Q: The target is a DUF4254 domain-containing protein from Nocardia, possibly just one domain of it: MSVAMMNEQPLFPNAEHLRRAFRGDAVALPLPGLADAASAMISVHHQRREALQQLHAPDALSANALRQAVREFTAAEAQLTTLATAIDQSVVRVLRSRPHVAGVWHTETVGSIVSRLAELWLNYLDSQTHEDAYRVARISDAYNCLVAELTTGRRLPPDM

The starting binder is an antibody Fv: VH: EVQLVQSGAEVKKPGSSVKVSCKASGYTQTNLGISWVRQAPGQGLEWMGEIDTVLGLIYYAQKFQGRVTITADESTSTAYMELSSLRSEDTAVYYCAREDYKGAIILDYWGQGTLVTVSS VL: NFMLTQPHSVSESPGKTVTISCTRSSGSIGDYSVQWYQQRPGSAPTTVIYRNDQRPSGVPDRFSGSIDSSSNSASLTISGLKTEDEADYYCQSGGDDGLTYVFGGGTKLTVL

Computed backbone of the complex, before any changes:
């Protein structure tokens, strides 16, 4: 490469940074709070899936086991909402300090896309199928496009 | 159960290119990340780059930017590394390495290595 | 641009303990996970430690990894040394961009 890489500091991690956070790697990421929330989403999605599997078990649950599974599912749902909101607040905080151009509204928040990526990644790790890898690739592309457009000001998060 | 089988040794002249293949067996659906690492005779390991076919992203070490091209063909479970403008100091064993299916270990499975010799 | 510096060689007797260091020249060692690889002559490397201190399945518990923030270094410790542990050992960590990887220079372990 004949030109030294002149990187502007990225505002957001890309999907590869998120994948590494999902697997527990320690990496210095743009918006470290986002990476921490993303990493936490993997374990919460795992808890959610386990609770859901118990709720789908045919006829075997005692009343106590059923109540515990509902509690675990509900707690996981609440925690995912908390983590997604934390991501979205960090995104809004970063974007308020920057100029932007007129753009289109985005219908999905950064936090909701990161949560969906974490879920799909966990599904892929479980199944190891090409179909699940494809789903991860599609949401990863959407995430990378979204954060690139937010960085340039061509798109605004839903709450702005 | 994953094995990475690399193409055979090559002898190349300075200024030419080499393309090394790395075929995964026991793994038919997807590759998480495949790195290329080289080792000159008597020297240490040197990371060259990675392709993440799930994310569709490719990363190169700065030293090799512009001379290395990493690609993958998912239909054959094969990754390729092409190094151009070869010099005598590019003589090395070239390894491919892949991360664990569960994503915990970055360079978990290694190919047997491909010796590339650059001489006039 | 940074380096991971390892001693060129270490030696110790069977049954003893050896520690191999890996010092990061810039940036914090704790900001990027450290892996350790063992390479026997004529063979591809194998992972003995990942994510600073975790062992892959099949690696004996006499292999351990640690991080020391004060010296900005990682360490591989091998206790109860066996002659089969004689190999080259490499540390590896993440580049400053969080997307690339860097290897240390390697350490030749001799078991006398």
């Amino acid at each position: 490469m004949s030109v030294a890489m002149m990187n502007e500091q990225p505002l957001f991690p890309n999907a590869e940074h998120l994948r590494r956070a999902f697997r527990g790697d320690a990496v210095a990421l743009p918006l470290p709070g986002l990476a921490d929330a993303a990493s936490a989403m993997i374990s919460v999605h795992h808890q959610r899936r386990e609770a859901l599997q118990q709720l789908h078990a045919p006829d075997a649950l005692s009343a106590n086991a059923l109540r515990q599974a509902v509690r675990e599912f509900t707690a996981a749902e609440a925690q995912l909402t908390t983590l997604a909101t934390a991501i979205d607040q960090s995104v809004v905080r970063v974007l308020r300090s920057r100029p932007h151009v007129a753009g289109v509204w985005h219908t999905e928040t950064v936090g909701s896309i990161v949560s969906r990526l974490a879920e799909l990644w966990l599904n892929y790790l479980d199944s190891q199928t090409h179909e699940d890898a494809y789903r991860v690739a599609r949401i990863s592309d959407a995430y990378n496009c979204l954060v690139a457009e937010l960085t340039t000001g061509r798109r605004l998060p839903p709450d702005m | 159960e994953v094995q990475l089988v690399q193409s055979g040794a090559e002898v190349k002249k300075p200024g030419s290119s080499v393309k090394v293949s790395c075929k995964a067996s026991g793994y038919t659906q997807t590759n998480l990340g495949i790195s290329w690492v080289r080792q000159a005779p008597g020297q240490g390991l040197e990371w060259m780059g990675e392709i993440d076919t799930v994310l569709g992203l490719i990363y190169y070490a700065q030293k090799f930017q512009g001379r290395v091209t990493i690609t993958a063909d998912e239909s054959t479970s094969t990754a390729y590394m092409e190094l151009s403008s070869l010099r005598s100091e590019d003589t090395a064993v070239y390894y491919c390495a892949r991360e664990d299916y569960k994503g915990a270990i970055i360079l978990d499975y290694w190919g047997q290595g491909t010796l590339v010799t650059v001489s006039s | 641009n940074f380096m991971l510096t390892q001693p060129h060689s270490v030696s110790e007797s069977p049954g003893k303990t050896v520690t191999i260091s890996c010092t990061r020249s810039s940036g914090s060692i704790g900001d990027y996970s450290v892996q350790w690889y063992q390479q026997r002559p004529g063979s591809a490397p194998t992972t003995v430690i990942y994510r600073n201190d975790q062992r892959p399945s099949g690696v004996p518990d006499r292999f351990s990894g640690s991080i020391d923030s004060s010296s900005n270094s990682a360490s591989l410790t091998i206790s109860g040394l066996k002659t089969e542990d004689e190999a080259d050992y490499y540390c590896q960590s993440g580049g400053d961009d969080g997307l690339t990887y860097v290897f240390g220079g390697g350490t030749k372990l001799t078991v006398l």

How does it sit?

A: Every structure and outcome here is inferred from computational predictions, not measured. Numbering runs sequentially along each chain. The Fv covers a target helix bearing Glu16, Arg19, Arg20 and Arg23. VL follows the adjoining loop, Gly24 to Ala28, while VH extends to a helical patch around the target's Trp121 and Tyr124.

Q: Does the first round, VL S33I, bring any binding benefit?

A: None. It's a predicted liability. VL Ser33 in CDR-L1 hydrogen-bonds to the backbone of target Ala26 through both its backbone and its side chain. The variant cannot be placed reliably, perhaps because isoleucine removes the hydroxyl and adds bulk.

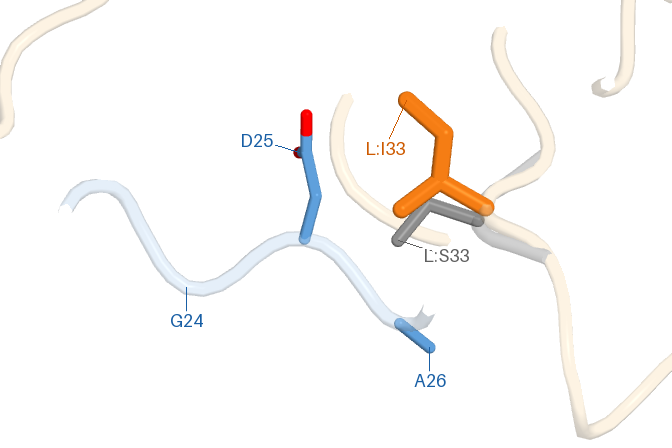
VL S33I laid onto the earlier pose, with the old side chain gray, the new one orange and target Gly24, Asp25 and Ala26 blue. Dashes in these pictures mark polar contacts in a single prediction; some don't hold up in repeat predictions, and the text doesn't count them.

Q: Does binding survive VH E99Y intact?

A: No, it is predicted to weaken. VH Glu99 in CDR-H3 forms salt bridges with target Arg19 and Arg23. Tyrosine's position is uncertain, but a neutral ring cannot supply that charge pairing.

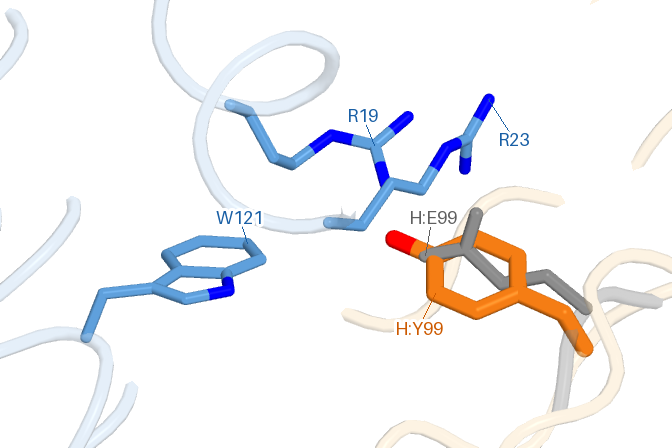
VH E99Y laid onto the earlier pose, with target Arg19, Arg23 and Trp121.

Q: Would VH Y27I bind weaker than the working design, or stronger?

A: Probably neither; the predictions are roughly equal. Neither residue at this CDR-H1 position keeps a lasting contact with the target, which may be why. Tyrosine stays.

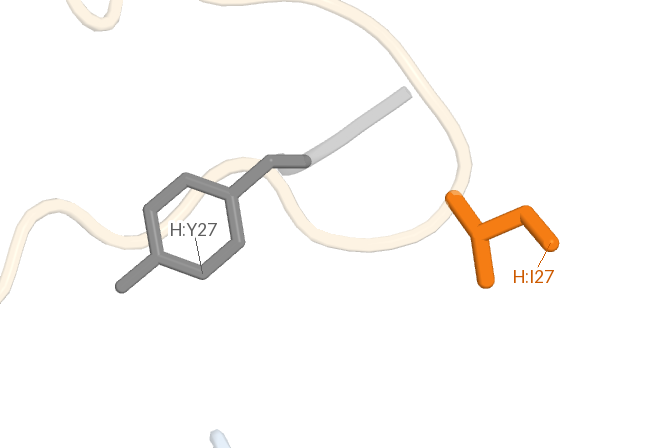
VH Y27I, with the old binder laid onto the new pose and no target residue near enough to draw.

Q: Any benefit from VL R51N?

A: None; the prediction is worse. VL Arg51 in CDR-L2 hydrogen-bonds to the backbone of target Arg23 and rests against Gly24. The variant has no dependable placement, and asparagine may be too short to reach that backbone.

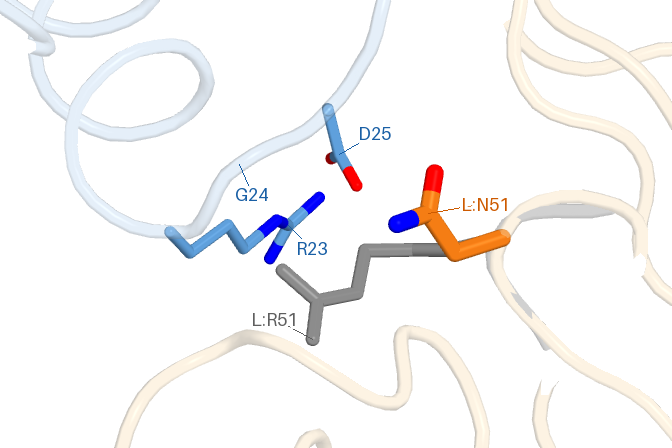
VL R51N laid onto the earlier pose, with target Arg23, Gly24 and Asp25.

Q: Does binding hold up under VH E50G?

A: No, modelled binding weakens. VH Glu50 in CDR-H2 pairs with target Arg19 and Arg20, though it lies near the like-charged Glu16. Glycine leaves the docking uncertain. Losing the salt bridges presumably outweighs any relief from repulsion.

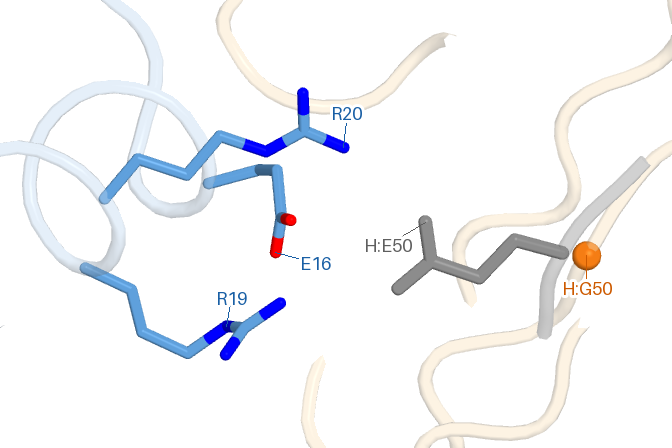
VH E50G laid onto the earlier pose, with target Glu16, Arg19 and Arg20.

Q: Would VL Y32W bind weaker or stronger?

A: Weaker, by prediction. VL Tyr32 in CDR-L1 lies against target Val27 and Ala28. Tryptophan's larger ring may fit this loop poorly, though the variant's structure is too uncertain to confirm that.

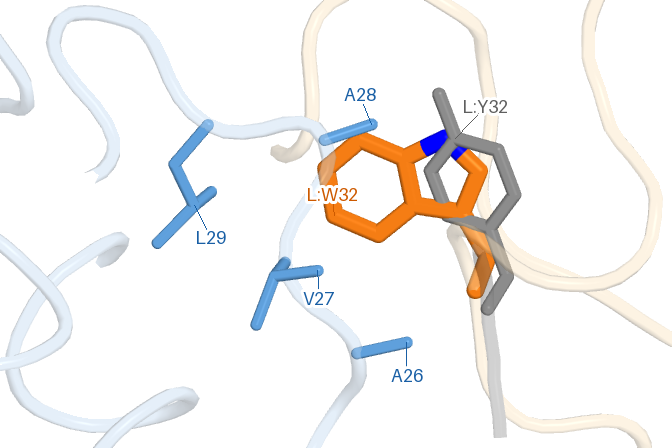
VL Y32W with target Ala26, Val27, Ala28 and Leu29.

Q: Is anything gained from VH I106R?

A: No, it's a computed liability. VH Ile106 in CDR-H3 only grazes target Arg23 and Asp25. No clear arrangement emerges for the variant, but a positive charge beside the target's arginines is plausibly unwelcome.

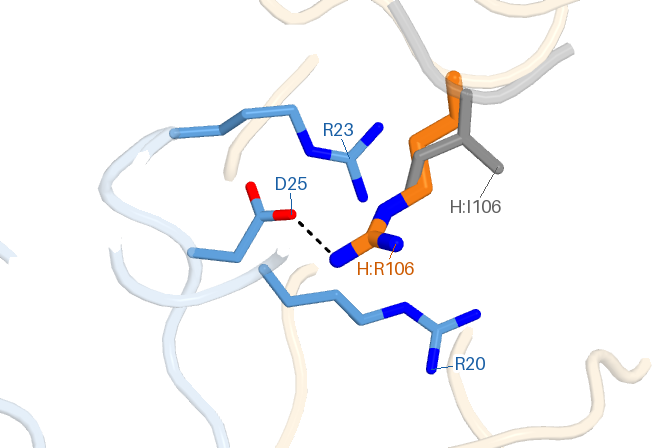
VH I106R with target Arg20, Arg23 and Asp25.

Q: Does binding come through VL L99Q intact?

A: No, it is expected to weaken. VL Leu99 in CDR-L3 nestles against target Glu16 and His17, and its backbone hydrogen-bonds to Arg20. Glutamine's contacts are unresolved. It has the same backbone groups, so poorer side-chain packing is the likelier cause. The start remains the working design.

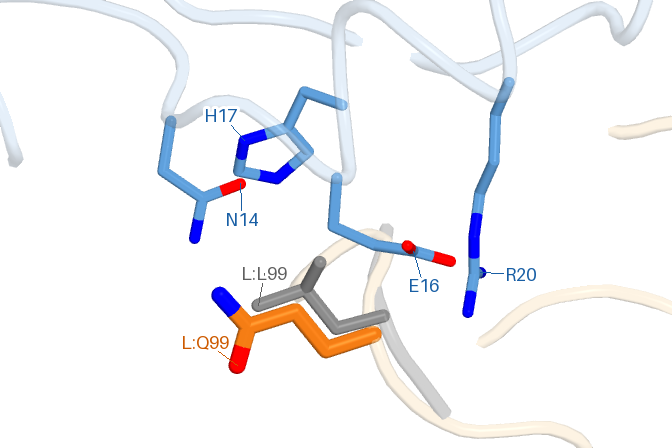
VL L99Q laid onto the earlier pose, with target Asn14, Glu16, His17 and Arg20.

Q: Would VH G33E bind weaker or stronger?

A: Stronger, the prediction suggests. VH Gly33 in CDR-H1 has no consistent target contact, whereas glutamate forms salt bridges with target Arg19 and Arg23. That attraction apparently outweighs its closeness to target Glu16. The swap joins the working design.

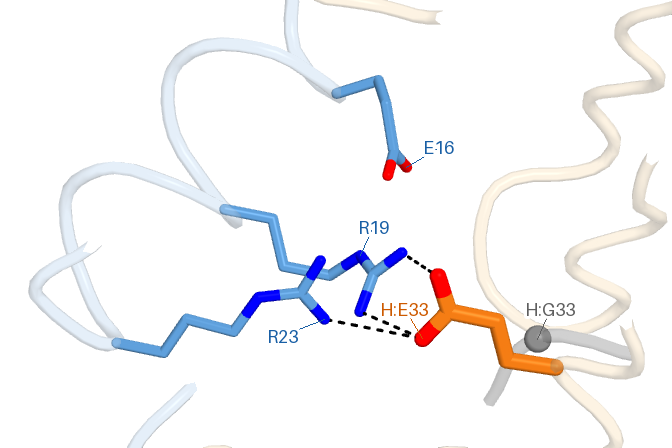
VH G33E with target Glu16, Arg19 and Arg23.

Q: Any binding benefit from adding VH L55D?

A: None. It's a predicted setback. VH Leu55 in CDR-H2 leans on target Glu16 and Arg19. The variant cannot be positioned with confidence. Aspartate probably sacrifices nonpolar packing while bringing a like charge toward Glu16.

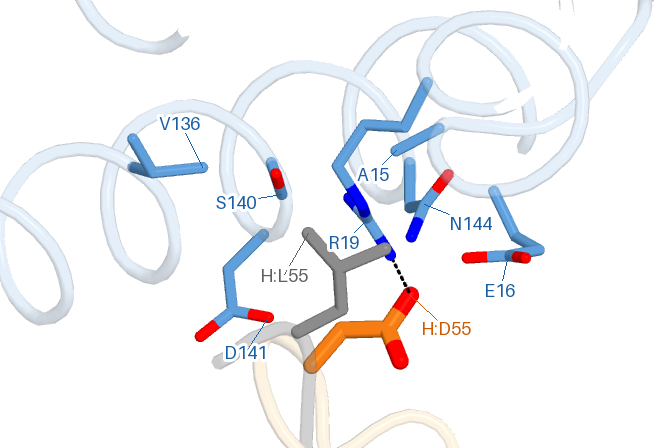
VH L55D with target Ala15, Glu16, Arg19, Val136, Ser140, Asp141 and Asn144.

Q: Does binding survive VH L57A?

A: Yes, and it is predicted to improve greatly. Leucine and alanine at this CDR-H2 position both just brush target Glu16. Elsewhere, VH Leu55 loses its packing against target Arg19, and VL Tyr32 against target Val27. These contacts don't explain the gain, though a smaller side chain might let the loop settle differently. The swap is kept.

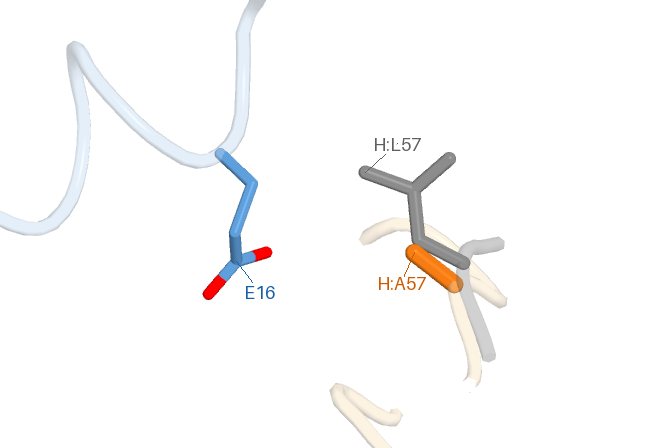
VH L57A with target Glu16.

Q: Would VH A104G bind weaker than this working design, or stronger?

A: Stronger, as modelled. VH Ala104 in CDR-H3 makes no persistent contact, and glycine lightly touches target Arg23. VH Leu32 gains packing with target Leu125, and VH Glu99 with target Arg23, while VH Asp52 loses its salt bridge to target Arg19. Glycine's small size or flexibility may help other residues fit closer. This swap is carried forward too.

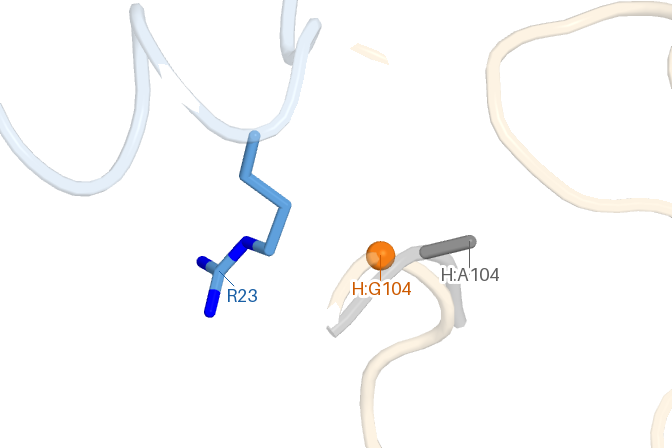
VH A104G with target Arg23.

Q: Does VH L32F offer any benefit?

A: None; predicted binding drops. VH Leu32 in CDR-H1 sits against target Tyr124 and Leu125, whereas phenylalanine finds no stable contact. VH Val54 also loses target Ala133, and VH Leu55 loses target Trp121. In exchange, VH Asn31 meets Ala133, and VH Glu33 and Asp52 gain salt bridges to target Arg19. The ring seems to disrupt hydrophobic packing that those gains cannot replace. Leucine stays.

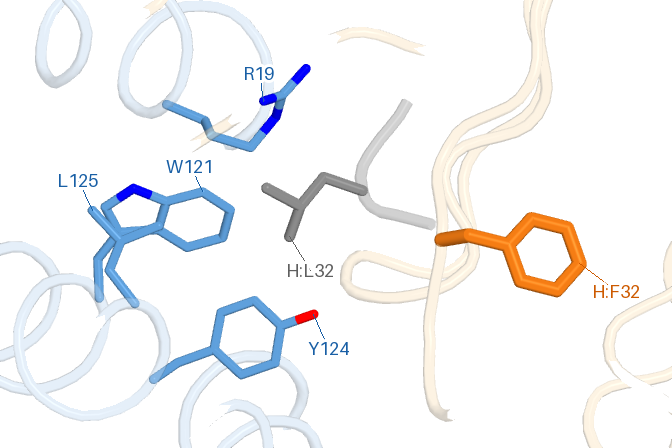
VH L32F with target Arg19, Trp121, Tyr124 and Leu125.

Q: Does binding survive VH E99D intact?

A: No, it weakens sharply in the prediction. VH Glu99 bridges target Arg19 and Arg23 and also lies along Arg23. Aspartate keeps the charge but is one carbon shorter, and it yields no trustworthy pose. Together with the tyrosine round, this suggests that both charge and reach matter here.

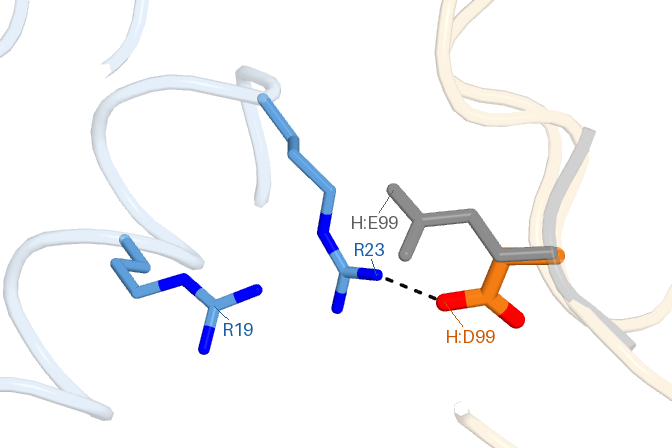
VH E99D with target Arg19 and Arg23.

Q: Which design comes out best overall?

A: The one carrying VH G33E/L57A/A104G, predicted to bind far better than the start, with a confidently modelled interface: VH: EVQLVQSGAEVKKPGSSVKVSCKASGYTQTNLEISWVRQAPGQGLEWMGEIDTVLGAIYYAQKFQGRVTITADESTSTAYMELSSLRSEDTAVYYCAREDYKGGIILDYWGQGTLVTVSS VL: NFMLTQPHSVSESPGKTVTISCTRSSGSIGDYSVQWYQQRPGSAPTTVIYRNDQRPSGVPDRFSGSIDSSSNSASLTISGLKTEDEADYYCQSGGDDGLTYVFGGGTKLTVL

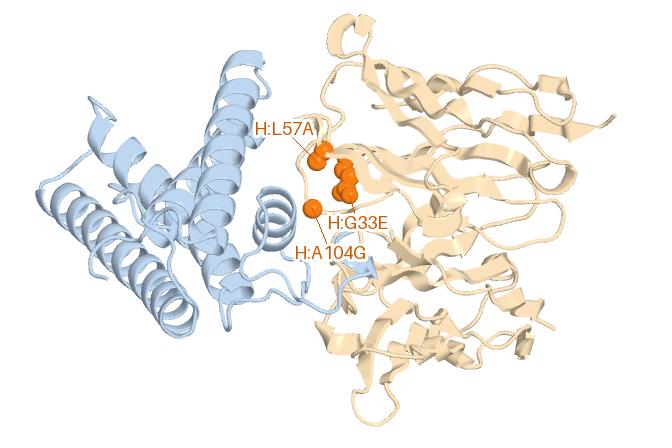
The whole final complex, with the target pale blue, the binder pale orange and side chains that differ from the start as orange spheres.

Q: What does this target want from a binder?

A: The predictions favor glutamates at VH 33, 50 and 99, facing the target's arginines. In the final model, VH Glu33 pairs with target Arg20 and Arg23, VH Glu50 with Arg20, and VH Glu99 with Arg19 and Arg23. They also favor leucines at VH 32 and 55, which join the untested VH Val54 on the hydrophobic patch around target Trp121 and Tyr124. Small residues do better at the fringe, with alanine at VH 57 and glycine at VH 104.

In VL, they favor keeping Ser33 and Arg51 for hydrogen bonds to the target backbone, and Tyr32 and Leu99 for packing. They disfavor shortening or neutralizing VH Glu99, stripping the side chain from VH Glu50, placing aspartate at VH 55 or arginine at VH 106, and adding bulk at VH 32, VL 32 or VL 33.